Substitutions in a minibinder against a DUF3990 protein

The binder covers a surface of strands and neighbouring loops on the DUF3990 domain-containing protein from Roseateles, where nonpolar side chains lie beside polar ones and exposed backbone. All structures and binding outcomes here come from computer prediction, not from experiment.

Target sequence: MTDGSLVIAYHGCDITVRDKLVKGSLRALRPSKNHYDWLGSGVYFFQNDWRRAMDFAIAARDKPTALYAAQPIVRPAVVGAVLCVSRWLDLTTRRGLQTYLTAFDSLRDLRATQVRPMPFNRPAHLADRTMLLRSLDCAVLNLIHELREQRGLPPYQAVRAAFYQGDLLVEGTEFRRDTHVQIALREPSCVMGWFLPNEADVAALSDEELKEAELELDDAIRRRRANKPRIRLPA

Starting binder, a helical protein of 70 residues: SKKEIIERLVEEVKELRKKAKLNEDEEEVVEFLAKYLKSPEGREIMAYYFPEKVLEALLEYLEKILKRNQ

The two are predicted to dock like this:
């Protein structure tokens, strides 16, 4: 058993967030806590996949209503992170999948006792074939953590799983073009440090450029609040 | 300094690729580092864009793996 594994991970974000993290004026990211986040609450990363993180950031800028990101992205960017994790819930393993199954049974029984329906996974839009809104999975994952807390067990620091996504790679296959490994980080101290990826010709912003980009982001945040959709996604 | 850490990373990546038994996560980190370290341009990019603290964490990680294999 390794006392900690080190992984390289990437987070799609606004360029101001990237630069603040690397410069140290922002120490950590806020966790995502949407009820449809398939690995539960946490800070989300793409393991060793800069391109997928960048594609996410671009999609979040271009189609903000299709992705309910906590804040807008005006200038898409990617920050790298070196993560050290010793307590994984790793859904790429048989043991991780068994943990999921046990918690699923517990959720089903709990919901029946409460006379509440099970959540269900659903598409984010009509063309979505991968059920991007994963309320069932989110509920199961969050229950795993709640049960561990109730039992006084050390919490998992991160959740990892393979997510297949996108168009079929070729006709007749089951492989999908945008398949990747996602990490939902729950323990901020697992971030050993942030770095600028070397992909794309993107340098750090000067202090003046950062201030300007911050004003643009603040303006976009204000506009999103004024135009926020009234429809909320179900649990 | 960052240059000294990067020089040590070059040597340790070479050693790990030659003779170490690596699990999948370790192999991914070693291959990530190898992509930067194989050329002078990649080393300069690493020196410019990686904080020294991050480079130190990477070095300590590789040294731990090497000790396991001695």
């Amino acid at each position: 058993m390794t006392d900690g594994s080190l992984v390289i991970a990437y987070h799609g974000c606004d360029i101001t967030v990237r630069d603040k993290l690397v410069k140290g004026s922002l120490r950590a990211l806020r966790p995502s806590k949407n009820h449809y986040d398939w690995l539960g609450s946490g800070v989300y990363f793409f393991q060793n996949d800069w391109r997928r993180a960048m594609d996410f950031a671009i999609a979040a800028r271009d189609k903000p209503t299709a992705l309910y990101a906590a804040q807008p992205i005006v200038r898409p960017a990617v920050v790298g992170a070196v993560l050290c994790v010793s307590r994984w819930l790793d859904l790429t393993t048989r043991r991780g999948l068994q943990t999921y199954l046990t918690a699923f049974d517990s959720l089903r029984d709990l919901r029946a006792t409460q006379v509440r329906p099970m959540p269900f996974n659903r598409p984010a839009h009509l063309a979505d074939r991968t059920m991007l809104l994963r309320s069932l999975d989110c509920a199961v994952l969050n229950l795993i953590h709640e049960l561990r807390e109730q039992r006084g067990l050390p919490p998992y620091q991160a959740v990892r799983a393979a997510f297949y996504q996108g168009d079929l790679l070729v006709e007749g296959t089951e492989f999908r073009r945008d398949t990747h490994v996602q990490i939902a980080l729950r323990e901020p101290s697992c971030v050993m440090g942030w770095f600028l990826p070397n992909e794309a010709d993107v340098a750090a912003l000067s202090d003046e450029e950062l201030k300007e980009a911050e004003l643009e982001l603040d303006d976009a945040i204000r506009r999103r609040r004024a135009n926020k959709p009234r429809i909320r996604l179900p649990a | 300094s960052k240059k000294e850490i990067i020089e040590r990373l070059v040597e340790e990546v070479k050693e790990l690729r030659k003779k170490a038994k690596l699990n999948e996560d370790e192999e991914e980190v070693v291959e990530f580092l190898a992509k930067y370290l194989k050329s002078p341009e990649g080393r300069e990019i690493m020196a410019y864009y990686f904080p020294e603290k991050v480079l130190e964490a990477l070095l300590e990680y590789l040294e731990k793996i090497l000790k396991r294999n001695q």

Each mutant is made from the baseline, the best design so far, and compared with it. Residues are the binder's unless assigned to the target.

1. Does tryptophan in place of Lys53 undermine what the baseline does well? Result: No, it is predicted to keep pace. In helix 4, the lysine only grazes the target's Met192, whereas tryptophan hydrogen-bonds to that residue's backbone. Contacts elsewhere are both gained and lost, which may offset the new bond. The baseline stays.

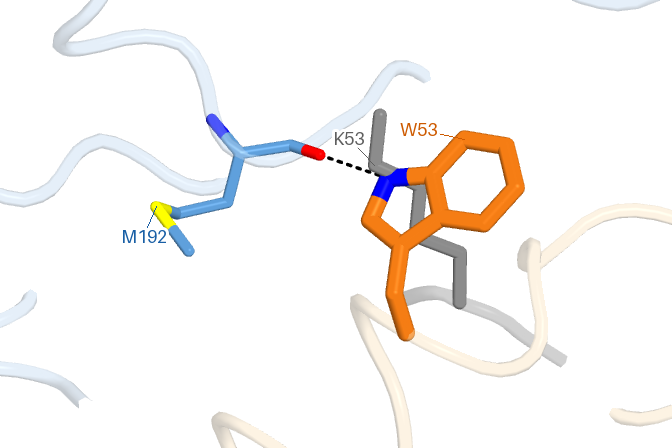
Tryptophan in place of Lys53 near the target's Met192, with the old side chain gray, the new one orange and target residues blue. Throughout, dashed lines are the polar contacts of just the one model drawn; the text follows the consensus of the predictions, so the two can differ.

2. Could leucine in place of Phe50 give the binder a tighter hold? Result: No, a far looser hold is predicted. Phe50, in the loop between helices 3 and 4, rests against the target's Phe195, and with leucine the binder has no reliable placement. Leucine is nonpolar too, so the loss suggests that the ring's size or flat shape matters. Phe50 stays.

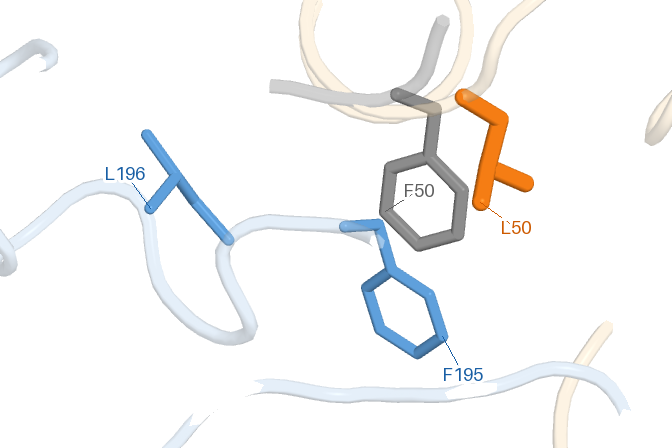
Leucine in place of Phe50, with the target's Phe195 and Leu196.

3. Do asparagine in place of Asp25 and arginine in place of both Tyr61 and Lys64 improve or worsen binding? Result: They greatly worsen predicted binding and are dropped. In helix 2, Asp25 touches the target's Val7 and forms a salt bridge with its Arg160. In helix 4, Tyr61 lies against the target's Ser5 and Leu6, while Lys64 skims its Asp3 and Gly4. The mutant's position is uncertain, and no single substitution can be blamed.

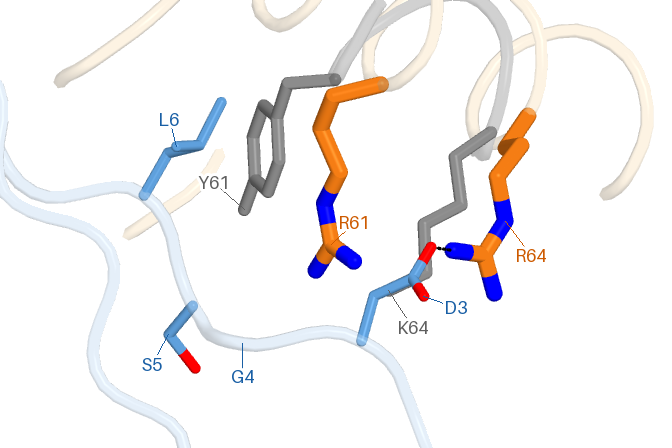
Arginine in place of Tyr61 and Lys64, with the target's Asp3, Gly4, Ser5 and Leu6.

4. Does isoleucine in place of Phe32 improve binding, or is it a liability? Result: It is a severe liability in the prediction and is discarded. From helix 2, Phe32 meets the target's Ile8 and Phe195. The mutant has no convincing bound arrangement, perhaps because a shorter, branched side chain cannot span those nonpolar partners.

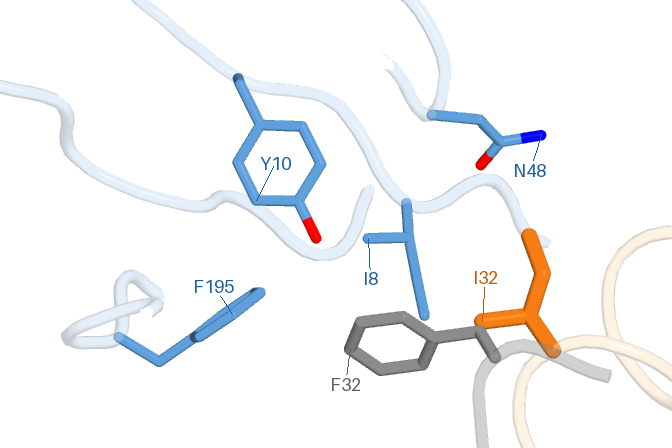
Isoleucine in place of Phe32, with the target's Ile8, Tyr10, Asn48 and Phe195.

5. Does the mutant with serine in place of Asp25 bind less well than the baseline? Result: No, it is expected to bind about as well. Serine gives up the salt bridge to the target's Arg160 and the contact with its Val7, forming nothing lasting instead. The charge pair therefore seems dispensable, but the baseline is unchanged.

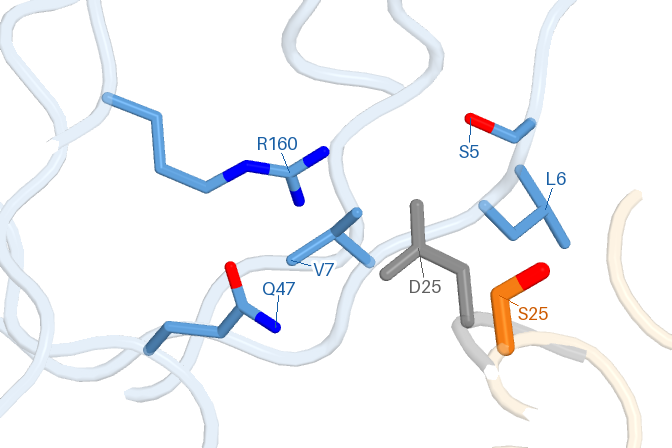
Serine in place of Asp25, with the target's Val7, Gln47 and Arg160.

6. Does histidine in place of Phe50 make a better binder? Result: No, a far worse one by prediction. As with leucine, no dependable complex emerges. Histidine is aromatic but smaller and more polar, so the target's Phe195 appears to favor a partner that is both broad and nonpolar. Phe50 remains.

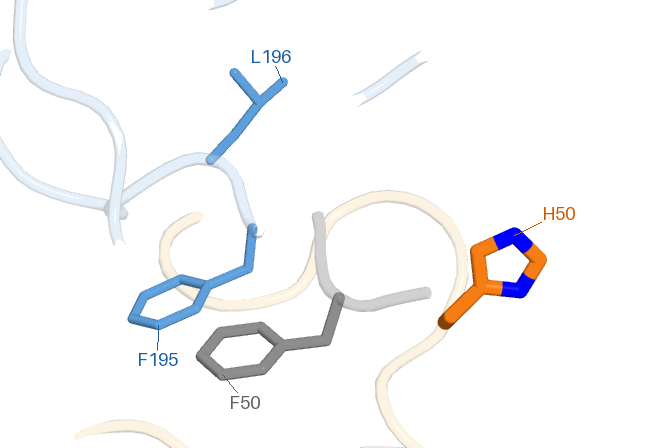
Histidine in place of Phe50, laid onto the earlier design's pose, with the target's Phe195 and Leu196.

7. Does isoleucine in place of Asp25 undermine the baseline's interface? Result: Yes, it is predicted to undermine it badly and is set aside. Isoleucine only brushes the target's Leu6, Val7 and Arg160, although Leu58 gains contact with that Leu6. Serine also lacks the salt bridge, so the likelier problem is a bulky, greasy group beside a charged residue.

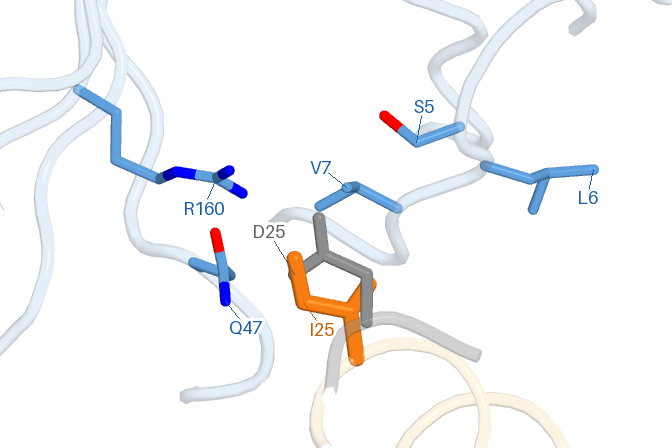
Isoleucine in place of Asp25, with the target's Leu6, Val7 and Arg160.

8. Could valine in place of Ala57 tighten the binder's hold? Result: Yes, the modelled hold is tighter, and this mutant becomes the baseline. Both side chains reach from helix 4 to the target's Met192, but valine's extra carbons probably fill the space better. Leu58 also settles against the target's Val82, while Tyr49 leaves its Ala203.

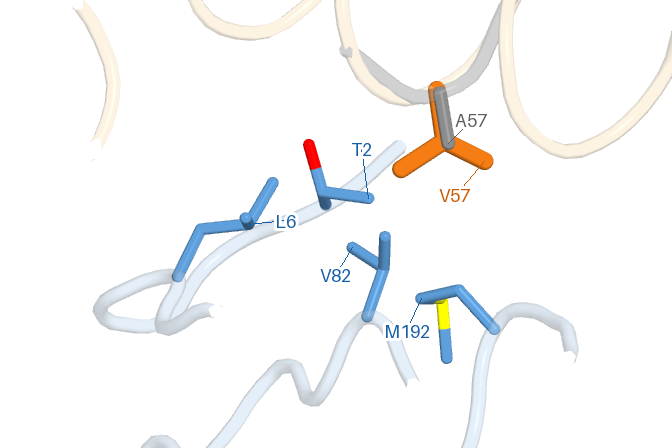
Valine in place of Ala57, with the target's Leu6, Val82 and Met192.

9. Do aspartate in place of Glu28, threonine in place of Tyr36 and glutamate in place of Val54 improve or worsen binding? Result: They sharply worsen computed binding and are not kept. In the baseline, Glu28 hydrogen-bonds to the target's Gln47 and touches its Asn48, Tyr36 bonds to the backbone of its Pro197, and Val54 lies on its Val82 and Gly193. The mutant finds no trustworthy position. Shortening the helix 2 side chains or burying a charge at 54 could be responsible, but the effects cannot be separated.

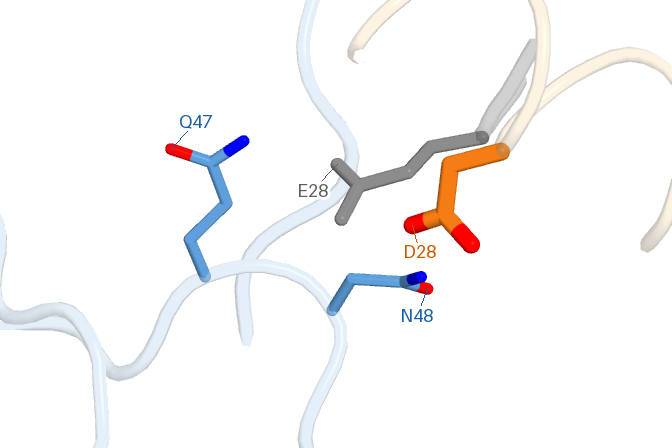
Aspartate in place of Glu28, laid onto the earlier design's pose, with the target's Gln47 and Asn48.

10. Does lysine in place of Ile45 improve binding, or is it a liability? Result: It improves predicted binding and joins Val57 in the baseline. In helix 3, isoleucine lies against the target's Glu199, whereas lysine lightly touches its Asn198 and Asp201. A positive charge may suit this acidic loop, though no salt bridge appears. The gain could also be indirect: Tyr49 picks up a backbone hydrogen bond with the target's Leu196 and contact with its Asn198, and Pro51 meets its Phe195.

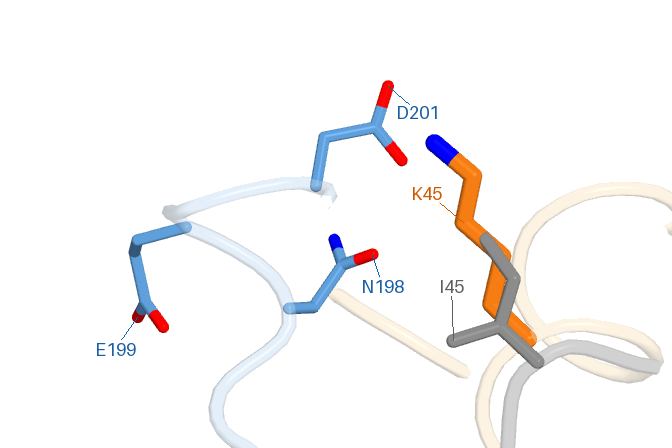
Lysine in place of Ile45, with the target's Asn198, Glu199 and Asp201.

11. With alanine in place of Lys18, leucine in place of Tyr49 and glutamine in place of Asn69, does the mutant bind less well than the baseline? Result: No, it is predicted to bind better, and all three carry forward. Positions 18 and 69, in helices 1 and 4, make no lasting target contact before or after. In helix 3, Leu49 keeps the tyrosine's backbone bond with the target's Leu196 and its packing against that residue and Asn198. Pro51 gains contact with the target's Val22, but the contacts do not reveal which substitution helps.

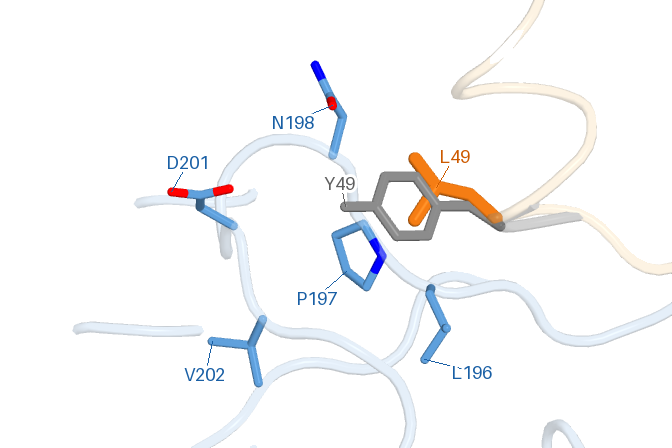
Leucine in place of Tyr49, with the target's Leu196, Pro197 and Asn198.

12. Does lysine in place of Tyr36 make a better binder? Result: No, the prediction is little different, so Tyr36 stays. Tyrosine leans on the target's Asn198, while lysine hydrogen-bonds to it and forms a salt bridge with the target's Glu199. Lys64 meanwhile loses its bond to the backbone of the target's Thr2. The new polar contacts may merely repay what is lost.

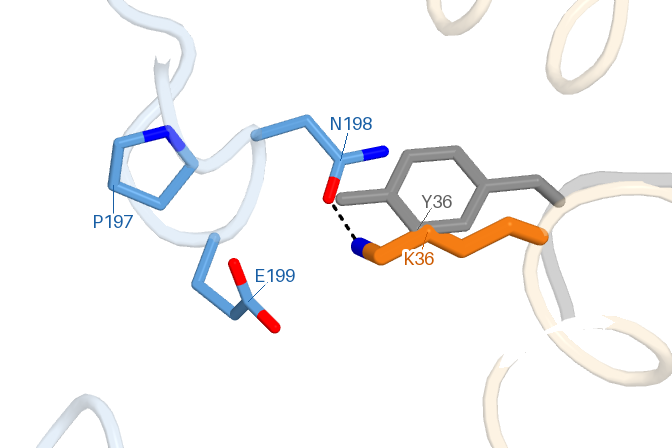
Lysine in place of Tyr36, with the target's Asn198 and Glu199.

13. Does serine in place of Phe32 undermine the baseline's interface? Result: Yes, predicted binding weakens, and Phe32 is retained. Serine scarcely reaches the target's Ile8 and Asn48 and misses its Phe195, probably leaving nonpolar surface uncovered. A new contact between Glu60 and the target's Met1 does not make up the loss.

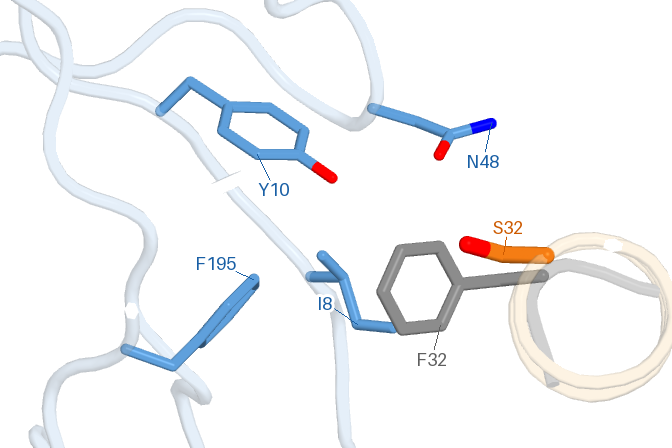
Serine in place of Phe32, with the target's Ile8, Asn48 and Phe195.

14. Could glutamine in place of Lys53 give a tighter hold? Result: No, the computed hold stays similar, and the baseline stands. Neither side chain engages the target consistently. Together with the tryptophan mutant, this suggests a tolerant position at the edge of the interface.

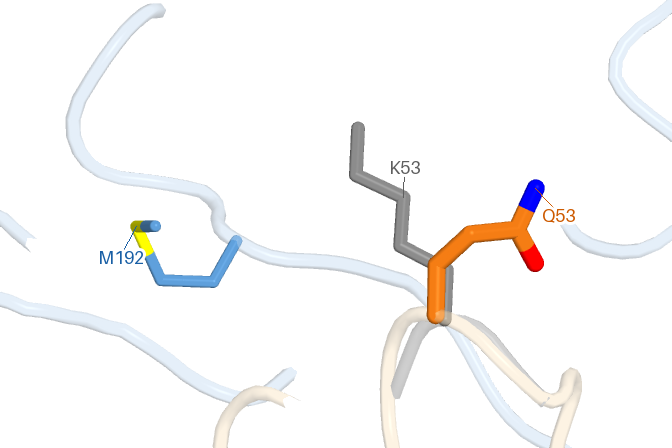
Glutamine in place of Lys53, near the target's Met192.

15. Do alanine in place of both Phe32 and Lys64, and tyrosine in place of Leu49, improve or worsen binding? Result: They worsen predicted binding greatly and are rejected. The binder shifts, and Ala32 barely reaches the target's Ile8 and Asn48. Tyr49 still touches the target's Leu196 but loses the backbone bond and the contact with its Asn198, while Ala64 cannot bond to its Thr2. Other mutants make the loss of Phe32 a plausible cause, though this one does not isolate it.

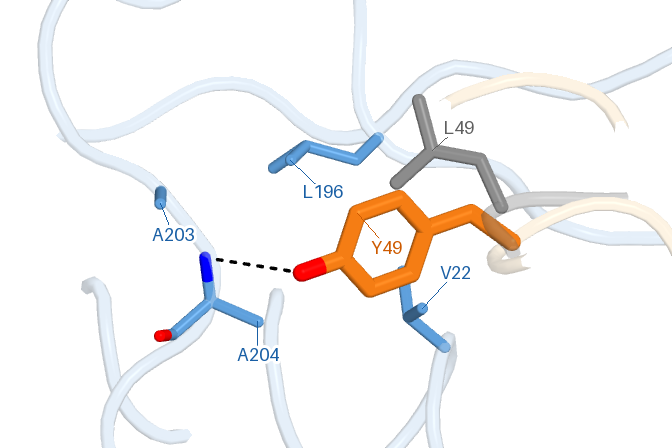
Tyrosine in place of Leu49, with the old binder laid onto the new pose, beside the target's Val22, Leu196, Ala203 and Ala204.

16. Does glutamate in place of Tyr48 improve binding, or is it a liability? Result: Neither; it is modelled as neutral, and Tyr48 stays. From helix 3, tyrosine hydrogen-bonds to the backbone of the target's Ala204, while glutamate makes no stable contact. That bond seems to contribute little, perhaps because water can replace it.

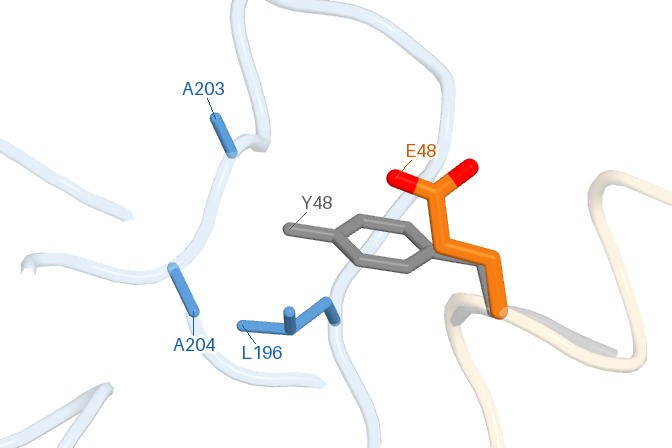
Glutamate in place of Tyr48, with the target's Leu196, Ala203 and Ala204.

17. Does the mutant with tyrosine in place of Phe32 bind less well than the baseline? Result: Yes, less well according to the prediction, so it is dropped. Tyrosine keeps contact with the target's Ile8 but not its Phe195, and Glu28 loses its hold on the target's Gln47 and Asn48. The added hydroxyl may fit poorly in a space suited to a plain ring.

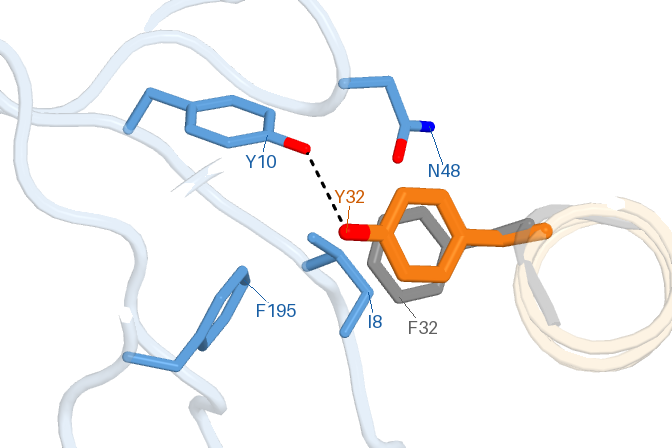
Tyrosine in place of Phe32, with the target's Ile8, Asn48 and Phe195.

18. Does threonine in place of Val29 make a better binder? Result: No, predicted binding is about the same, and Val29 stays. In helix 2, valine just grazes the target's Leu6, Val7 and Ile8. The similarly shaped threonine sits against that Leu6 and hydrogen-bonds to its backbone, a gain perhaps cancelled by the cost of taking a hydroxyl out of water.

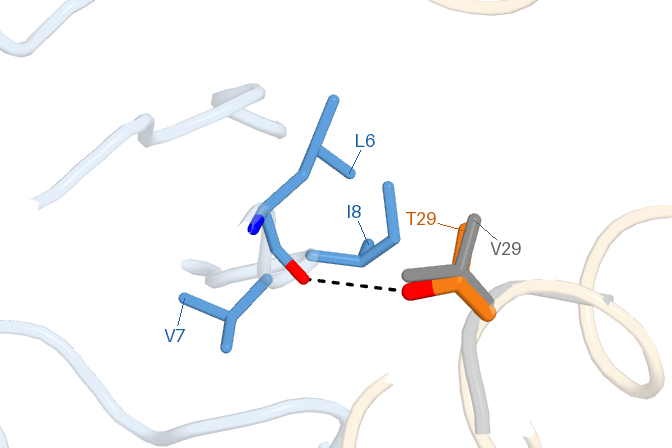
Threonine in place of Val29, with the target's Leu6, Val7 and Ile8.

The best design is mutant 11, which carries Ala18, Lys45, Leu49, Val57 and Gln69 and is predicted to bind far better than the starting binder.

Final sequence: SKKEIIERLVEEVKELRAKAKLNEDEEEVVEFLAKYLKSPEGREKMAYLFPEKVLEVLLEYLEKILKRQQ

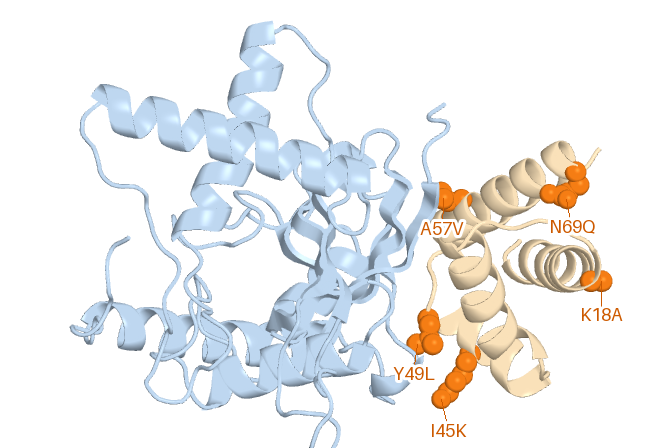
The final complex, with the target pale blue, the binder pale orange and side chains that differ from the start as orange spheres.

Against this target, the predictions most clearly favor phenylalanine at binder positions 32 and 50, both against the target's Phe195, with Phe32 also covering its Ile8. Every replacement tried there, whether smaller, branched or more polar, is predicted to weaken binding. They also favor valine over alanine at 57, against the target's Met192, and lysine over isoleucine at 45, which in the final model hydrogen-bonds to the target's Asn198. Leu49, with its backbone bond to the target's Leu196, belongs to the best design, although its own contribution is unresolved.

Glu28, Val54 and Tyr61 also line the interface. They are replaced only within combinations that fare badly, so keeping them is the cautious choice. At 25, the predictions accept small, polar aspartate or serine and argue against isoleucine. Positions 29, 36, 48 and 53 tolerate the single substitutions tried, and a new hydrogen bond or salt bridge at such sites is not in itself enough to improve predicted binding.